# Side-chain replacements in a nanobody against a Nonlabens HPt domain-containing protein

Target, an HPt domain-containing protein from Nonlabens (possibly a single domain of it): MSLTVLPLIDLRESFDNDKDILGSILDIFMVEVPEDCLLLRQSIESGDYTTAGMQAHKVKSSYRTLGITEMAIILQEIEDRAKNKNNMQDIPNLLAQFNENYEQINAQVLYTKEHL

Starting binder, a 126-residue nanobody: EVQLVESGGGLVQPGGSLRLSCAASGRSISTYQLAWYRQAPGKGRELVAGIFFAGKAHYADSVKGRFTISRDNAKNTLYLQMNSLRPEDTAVYYCAALKGPLVTIIYAEEDDFDYWGQGTLVTVSS

The site is mostly helical. The nanobody's CDR2 loop meets target residues Glu13 to Asp16. CDR3 covers a nonpolar patch formed by the target's Ile25, Ile28 and Phe29, and reaches a more polar stretch from His57 to Thr65. Numbering is sequential along each chain and follows no antibody scheme.

All structures and outcomes here are computed, and none comes from a binding measurement. Each step is compared with the best design so far, called the template.

## Step 1: E109W

In CDR3, Glu109 forms salt bridges with target Lys60 and Arg64, packs against and hydrogen-bonds to His57, and lies near the like charge of Glu79. What does E109W do?

It is predicted to weaken binding, so the starting design remains the template. The variant cannot be placed reliably on the target. Losing the attraction to the basic residues probably costs more than any relief from repulsion.

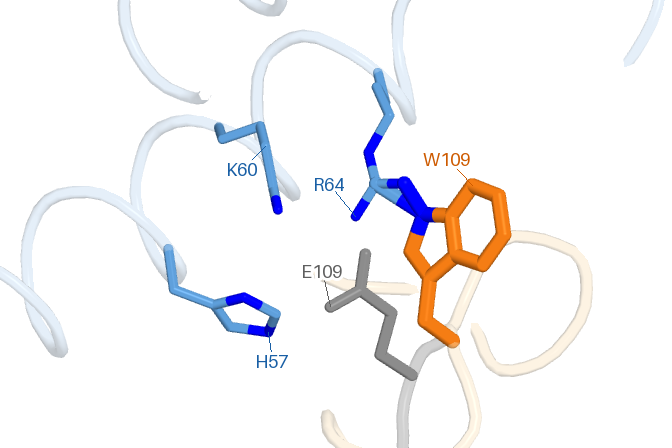
E109W, with the old side chain in gray, the new one in orange, and target His57, Lys60 and Arg64 in blue. The close-ups each come from a single predicted structure, whose polar contacts are dashed; the description keeps to bonds found in a majority of the models.

## Step 2: T104L

Thr104 in CDR3 touches the target only through a backbone hydrogen bond to Thr65. How does T104L fare?

The modelled interaction gets stronger, and the variant becomes the template. Leu104 keeps the hydrogen bond and also packs against target Leu11, Phe15 and Thr65. The longer, nonpolar side chain seems to cover a hydrophobic surface that threonine leaves unused.

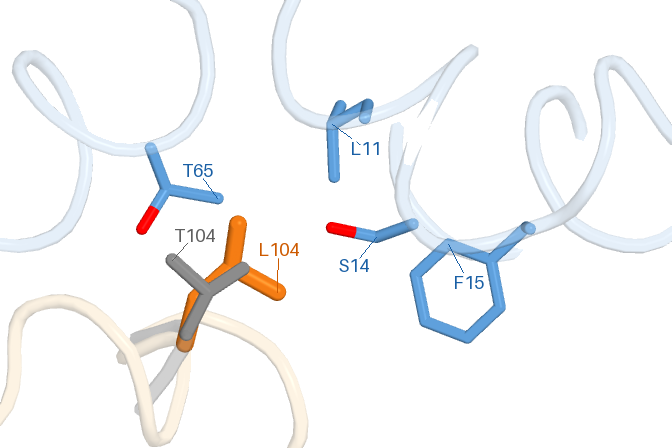
T104L beside target Leu11, Ser14, Phe15 and Thr65.

## Step 3: T31N, Q33N, Y107D

Thr31 and Gln33 in CDR1 make no lasting target contact, while Tyr107 in CDR3 hydrogen-bonds to target Asp10 and rests against it and Arg64. What follows from T31N, Q33N and Y107D?

The combination is predicted to be deleterious and is dropped. Asp107 puts a negative charge near target Asp10. Elsewhere, binder Leu102 loses contact with target Glu32, Val103 with Ser61, and Leu104 loses its hydrogen bond to Thr65. Repulsion may shift CDR3, although the CDR1 replacements could contribute.

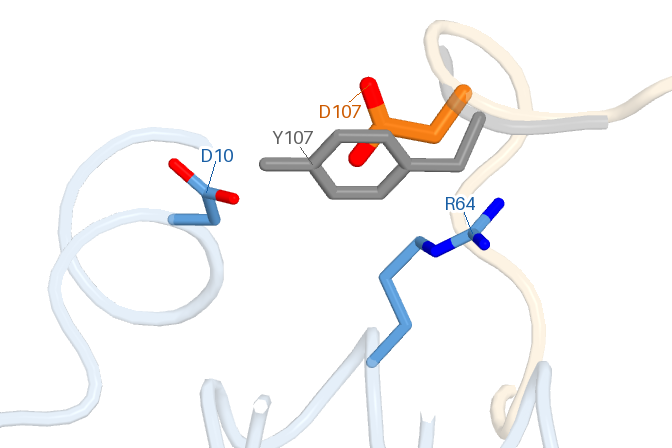
Y107D with target Asp10 and Arg64.

## Step 4: F53D

In this template, Phe53 of CDR2 only grazes target Phe15. What is the effect of F53D?

It is predicted to be roughly neutral, and the template keeps Phe53. Asp53 finds no steady partner on the target. The ring apparently contributes little in this design, so even a drastic change in chemistry is tolerated.

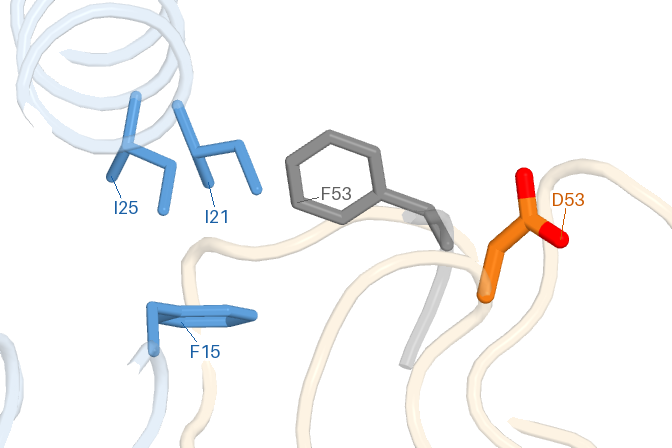
F53D near target Phe15, Ile21 and Ile25.

## Step 5: P101Y, L102K, I106Y

Within CDR3, Pro101 lies on target Ile25 and Ile28, and Ile106 has no regular contact. Binder Leu102 nestles against target Ile28, Phe29, Glu32 and Ser62, with its backbone hydrogen-bonded to Thr65. What happens with P101Y, L102K and I106Y?

The modelled interaction gets much weaker, and the template stands. No dependable binding arrangement emerges. A charge on the nonpolar patch or the loss of proline's rigidity could be responsible, but this step cannot separate the replacements.

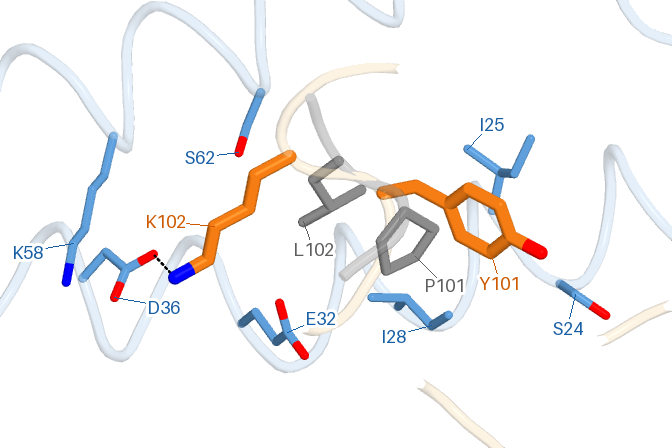
L102K and P101Y among target residues including Ile25, Ile28, Glu32 and Ser62.

## Step 6: L102F

What if only binder Leu102 changes, with L102F putting an aromatic ring where leucine meets target Ile28, Phe29, Glu32 and Ser62?

This is predicted to diminish binding sharply, so leucine stays. The new contacts are too uncertain to describe. Both side chains are hydrophobic, which suggests that this spot also selects for size and shape.

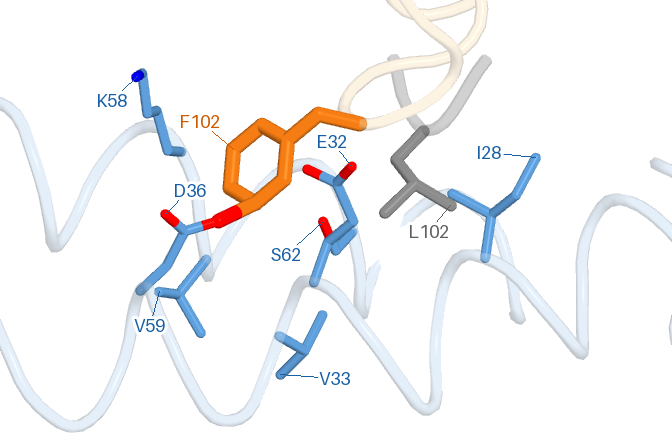
L102F amid target residues including Ile28, Glu32, Val33 and Ser62.

## Step 7: D112Q

Asp112 in CDR3 hydrogen-bonds to target His57 and sits against it. How does D112Q compare?

It is predicted to be highly deleterious and is discarded. The nanobody no longer has a well-defined position on the target. Glutamine can form hydrogen bonds too, so aspartate's shorter reach or negative charge may be what suits the histidine.

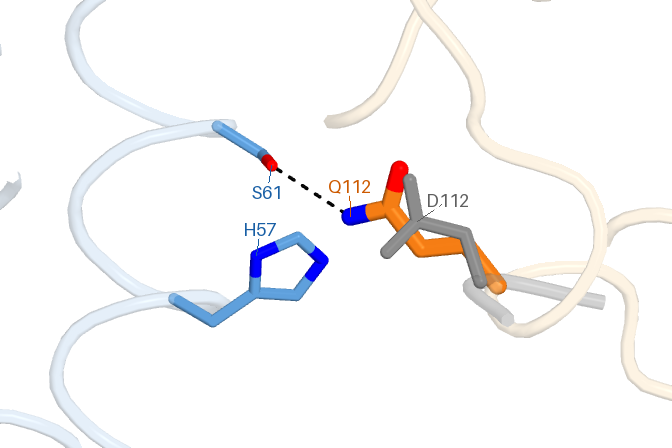
D112Q with target His57 and Ser61.

## Step 8: G100D

Gly100 in CDR3 makes no consistent contact with the target. What comes of adding a side chain through G100D?

The replacement is predicted to boost binding and joins the template. Asp100 lies near target Glu32, a like charge, and binder Val103 loses its packing against target Ser61. These contacts do not explain the gain. Replacing a flexible glycine might steady the loop, but that is conjecture.

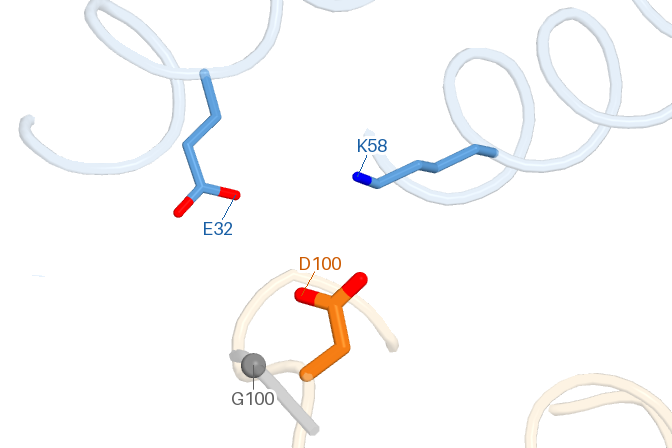
G100D with target Glu32 and Lys58.

## Step 9: F53V, L104R, Y107T

Binder Phe53 now leans on target Phe15. Binder Leu104 contacts target Asp10, Leu11 and Thr65, and binder Tyr107 still meets Asp10 and Arg64. What do F53V, L104R and Y107T do together?

They are predicted to weaken binding greatly, and none is kept. The complex is too uncertain to read contacts from. Arginine plausibly suits the nonpolar surface at target Leu11 poorly, though removing the aromatic rings may also matter.

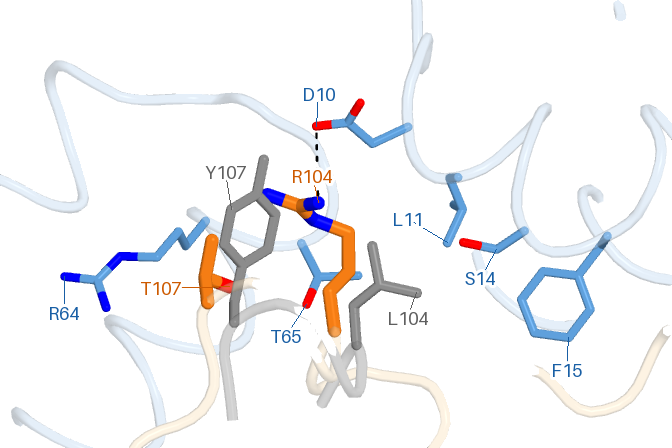
L104R and Y107T with target residues including Asp10, Leu11, Arg64 and Thr65.

## Step 10: L102H

Binder Leu102 currently packs against target Ile28, Phe29 and Ser62 and retains its backbone hydrogen bond to Thr65. What does L102H bring?

The modelled interaction becomes far weaker, leaving the template unchanged. There is no trustworthy placement for the variant. Histidine is flat like phenylalanine and also polar, so it probably mismatches this spot in both shape and chemistry.

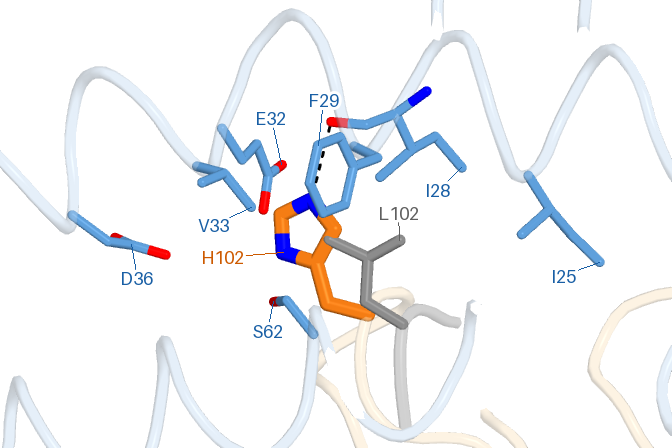
L102H among target residues including Ile28, Phe29, Glu32 and Ser62.

## Step 11: P101I, L102Y, V103N

Binder Leu102 occupies the same spot, flanked by Pro101, which touches target Ile28, and Val103, which just brushes target Ser61 and Thr65. How do P101I, L102Y and V103N fare?

The set is predicted to be strongly deleterious and is not carried forward. How it would sit on the target is unresolved. Tyrosine may share phenylalanine's difficulty at position 102, but its effect is not isolated here.

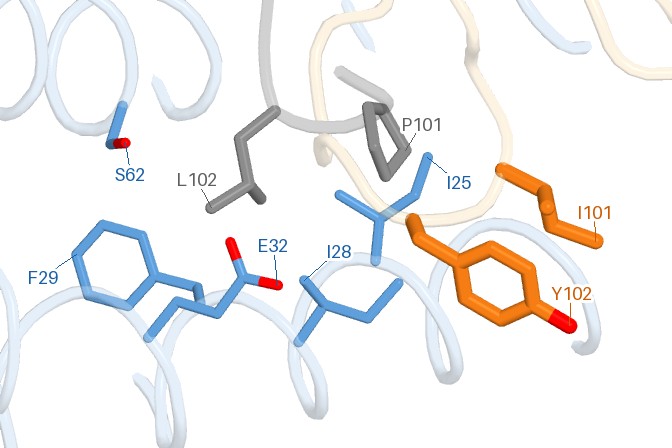
L102Y and P101I, overlaid on the template's pose, with target Ile25, Ile28, Phe29, Glu32 and Ser62.

## Step 12: L102I, V103L, L104V

Binder Leu102 meets target Ile28, Phe29 and Ser62, binder Val103 skims Ser61 and Thr65, and binder Leu104 lies against Asp10, Leu11 and Thr65. What results from L102I, V103L and L104V, which keep the stretch aliphatic?

Together they are predicted to diminish binding severely, so the template is retained. No reliable contacts can be assigned. Isoleucine and valine branch closer to the backbone than leucine, which could spoil the fit at 102 and 104, though no single replacement can be blamed.

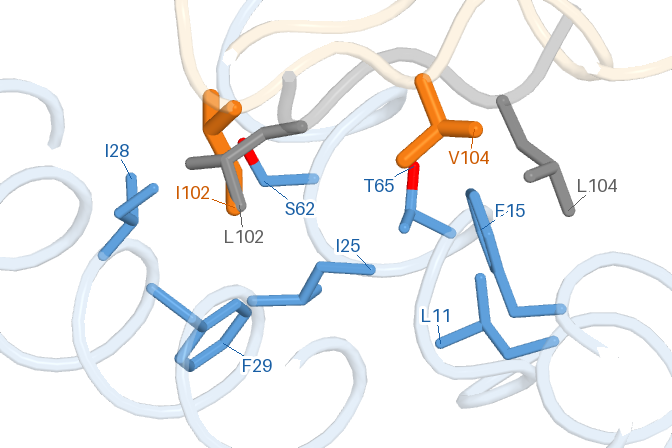
L102I and L104V with target residues including Leu11, Phe15, Ile28, Phe29 and Thr65.

## Step 13: F52N, H58Y, Y107G

In CDR2, Phe52 rests on target Ser14 and Phe15, while His58 has no stable target contact. Tyr107 in CDR3 engages target Asp10 and Arg64. What is the outcome of F52N, H58Y and Y107G?

The combination is predicted to strengthen binding and becomes the template. Asn52 hydrogen-bonds to the backbone of target Ser14 and packs against Phe15, Tyr58 hydrogen-bonds to Ser14, and Gly107 makes no lasting contact.

Nearby, binder Phe53 gains packing on target Ile21, binder Ala54 on Phe15, and binder Lys56 gains a hydrogen bond to the Glu13 backbone. In CDR3, Leu104 loses its hydrogen bond to target Thr65, and Glu109 no longer packs on target His57 or lies near Glu79. A closer fit of CDR2 may outweigh the lost CDR3 contacts, but the credit belongs to the set.

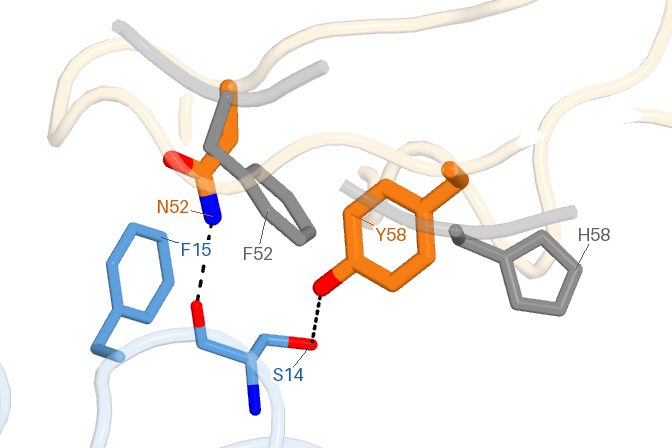
F52N and H58Y beside target Ser14 and Phe15.

## Step 14: L102D

Binder Leu102 still contacts target Ile28, Phe29, Ser62 and Thr65. What does the smaller, acidic side chain of L102D do?

It makes the modelled interaction much weaker, and Leu102 is kept. The variant finds no convincing orientation. Burying a carboxylate against nonpolar residues would cost it its surrounding water, probably with little in return.

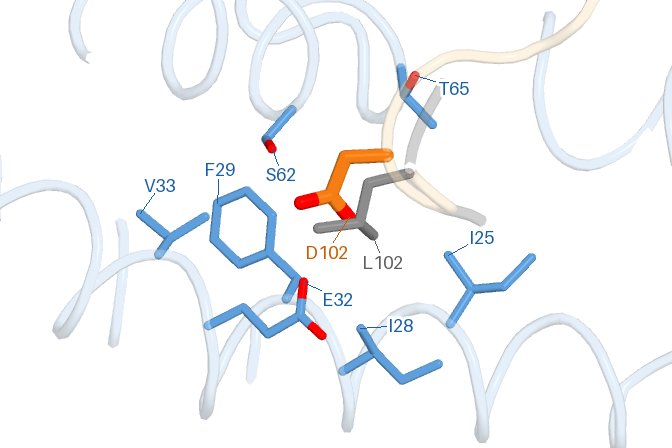
L102D, overlaid on the template's pose, with target residues including Ile28, Phe29, Ser62 and Thr65.

## Step 15: N52T, K56T, L102Y

Binder Asn52 contacts target Ser14 and Phe15, and binder Leu102 sits on the nonpolar patch. Lys56 in CDR2 forms salt bridges with target Glu13 and Asp16, hydrogen-bonds to the Glu13 backbone and touches Ser14. What do N52T, K56T and L102Y change?

They are predicted to be very deleterious, and the template holds. The bound geometry is unclear. Threonine cannot reproduce lysine's salt bridges, and position 102 again carries a ring. Either could contribute, as could the change at 52.

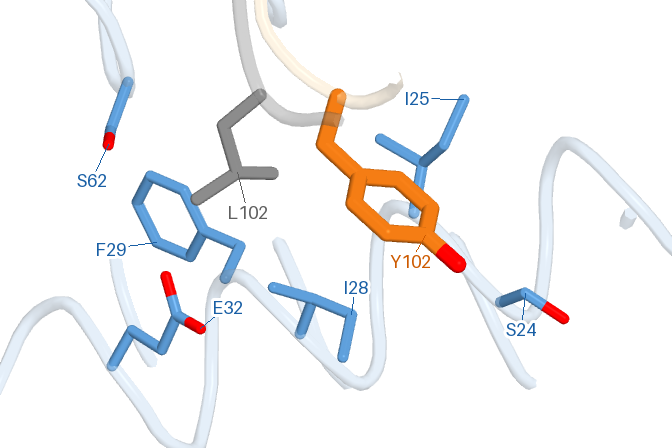
L102Y with target residues including Ile25, Ile28, Phe29 and Ser62.

## Step 16: N52I, F53Y, P101D

Binder Asn52 hydrogen-bonds to the target's Ser14 backbone, binder Phe53 lies on Phe15 and Ile21, and binder Pro101 touches Ile28. Where do N52I, F53Y and P101D lead?

They are predicted to weaken binding by a wide margin and are set aside. No clear picture of the complex results. Isoleucine has no side-chain hydrogen bond to offer, and the other replacements bring polar groups toward nonpolar surface. Any of these might account for the loss.

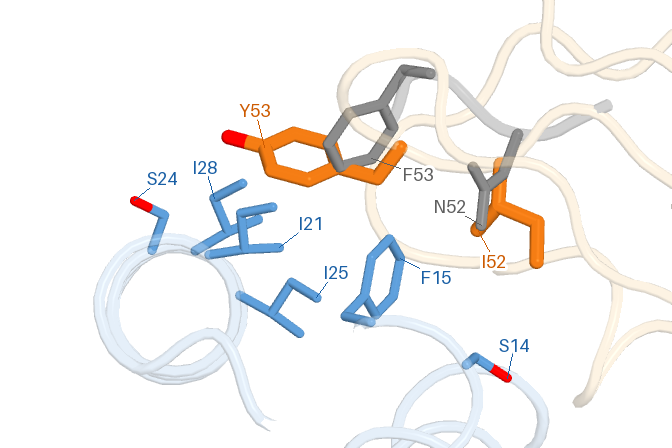
F53Y and N52I with target residues including Ser14, Phe15 and Ile21.

## Which design ranks highest?

The template from step 13 does, carrying F52N, H58Y, G100D, T104L and Y107G. It is predicted to bind far more strongly than the starting design, and its interface is modelled with confidence.

Its sequence: EVQLVESGGGLVQPGGSLRLSCAASGRSISTYQLAWYRQAPGKGRELVAGINFAGKAYYADSVKGRFTISRDNAKNTLYLQMNSLRPEDTAVYYCAALKDPLVLIIGAEEDDFDYWGQGTLVTVSS

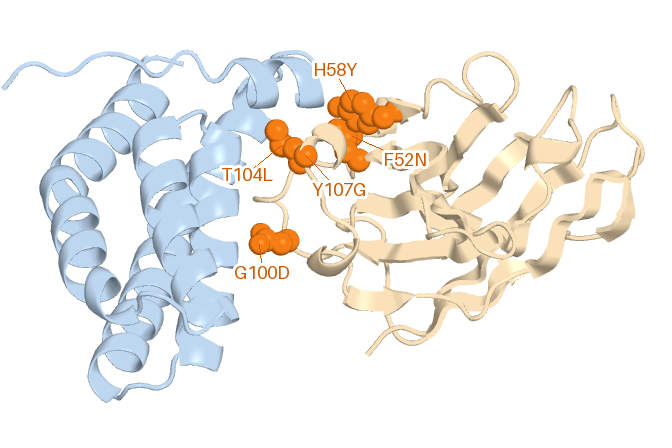
The whole final complex, with the target in pale blue, the binder in pale orange and side chains that differ from the start as orange spheres.

## What does this target want from a binder?

The predictions favor closely fitted aliphatic side chains in CDR3: Leu102 against target Ile28, Phe29 and Ser62, with its backbone bonded to Thr65, and Leu104 against target Asp10, Leu11 and Thr65. Binder Pro101 adds packing on Ile28, though it is never replaced alone. Aspartate is favored over glutamine at 112, facing target His57, and over glycine at 100, for reasons the contacts leave open.

In CDR2, the best design combines polar and nonpolar contacts. Asn52 and Tyr58 hydrogen-bond to target Ser14, Lys56 pairs with target Glu13 and Asp16, and Phe53 and Ala54 cover target Phe15. Position 53 tolerates aspartate in an earlier template, and the binder's Tyr107 is dispensable alongside F52N and H58Y.

The predictions argue against rings or charges at 102 and against tryptophan at 109, even though Glu109 is not among the final contacts. On the weaker evidence of combined replacements, they also disfavor arginine at 104, an acid at 107 near target Asp10, and a reshuffling of the aliphatic residues from 102 to 104.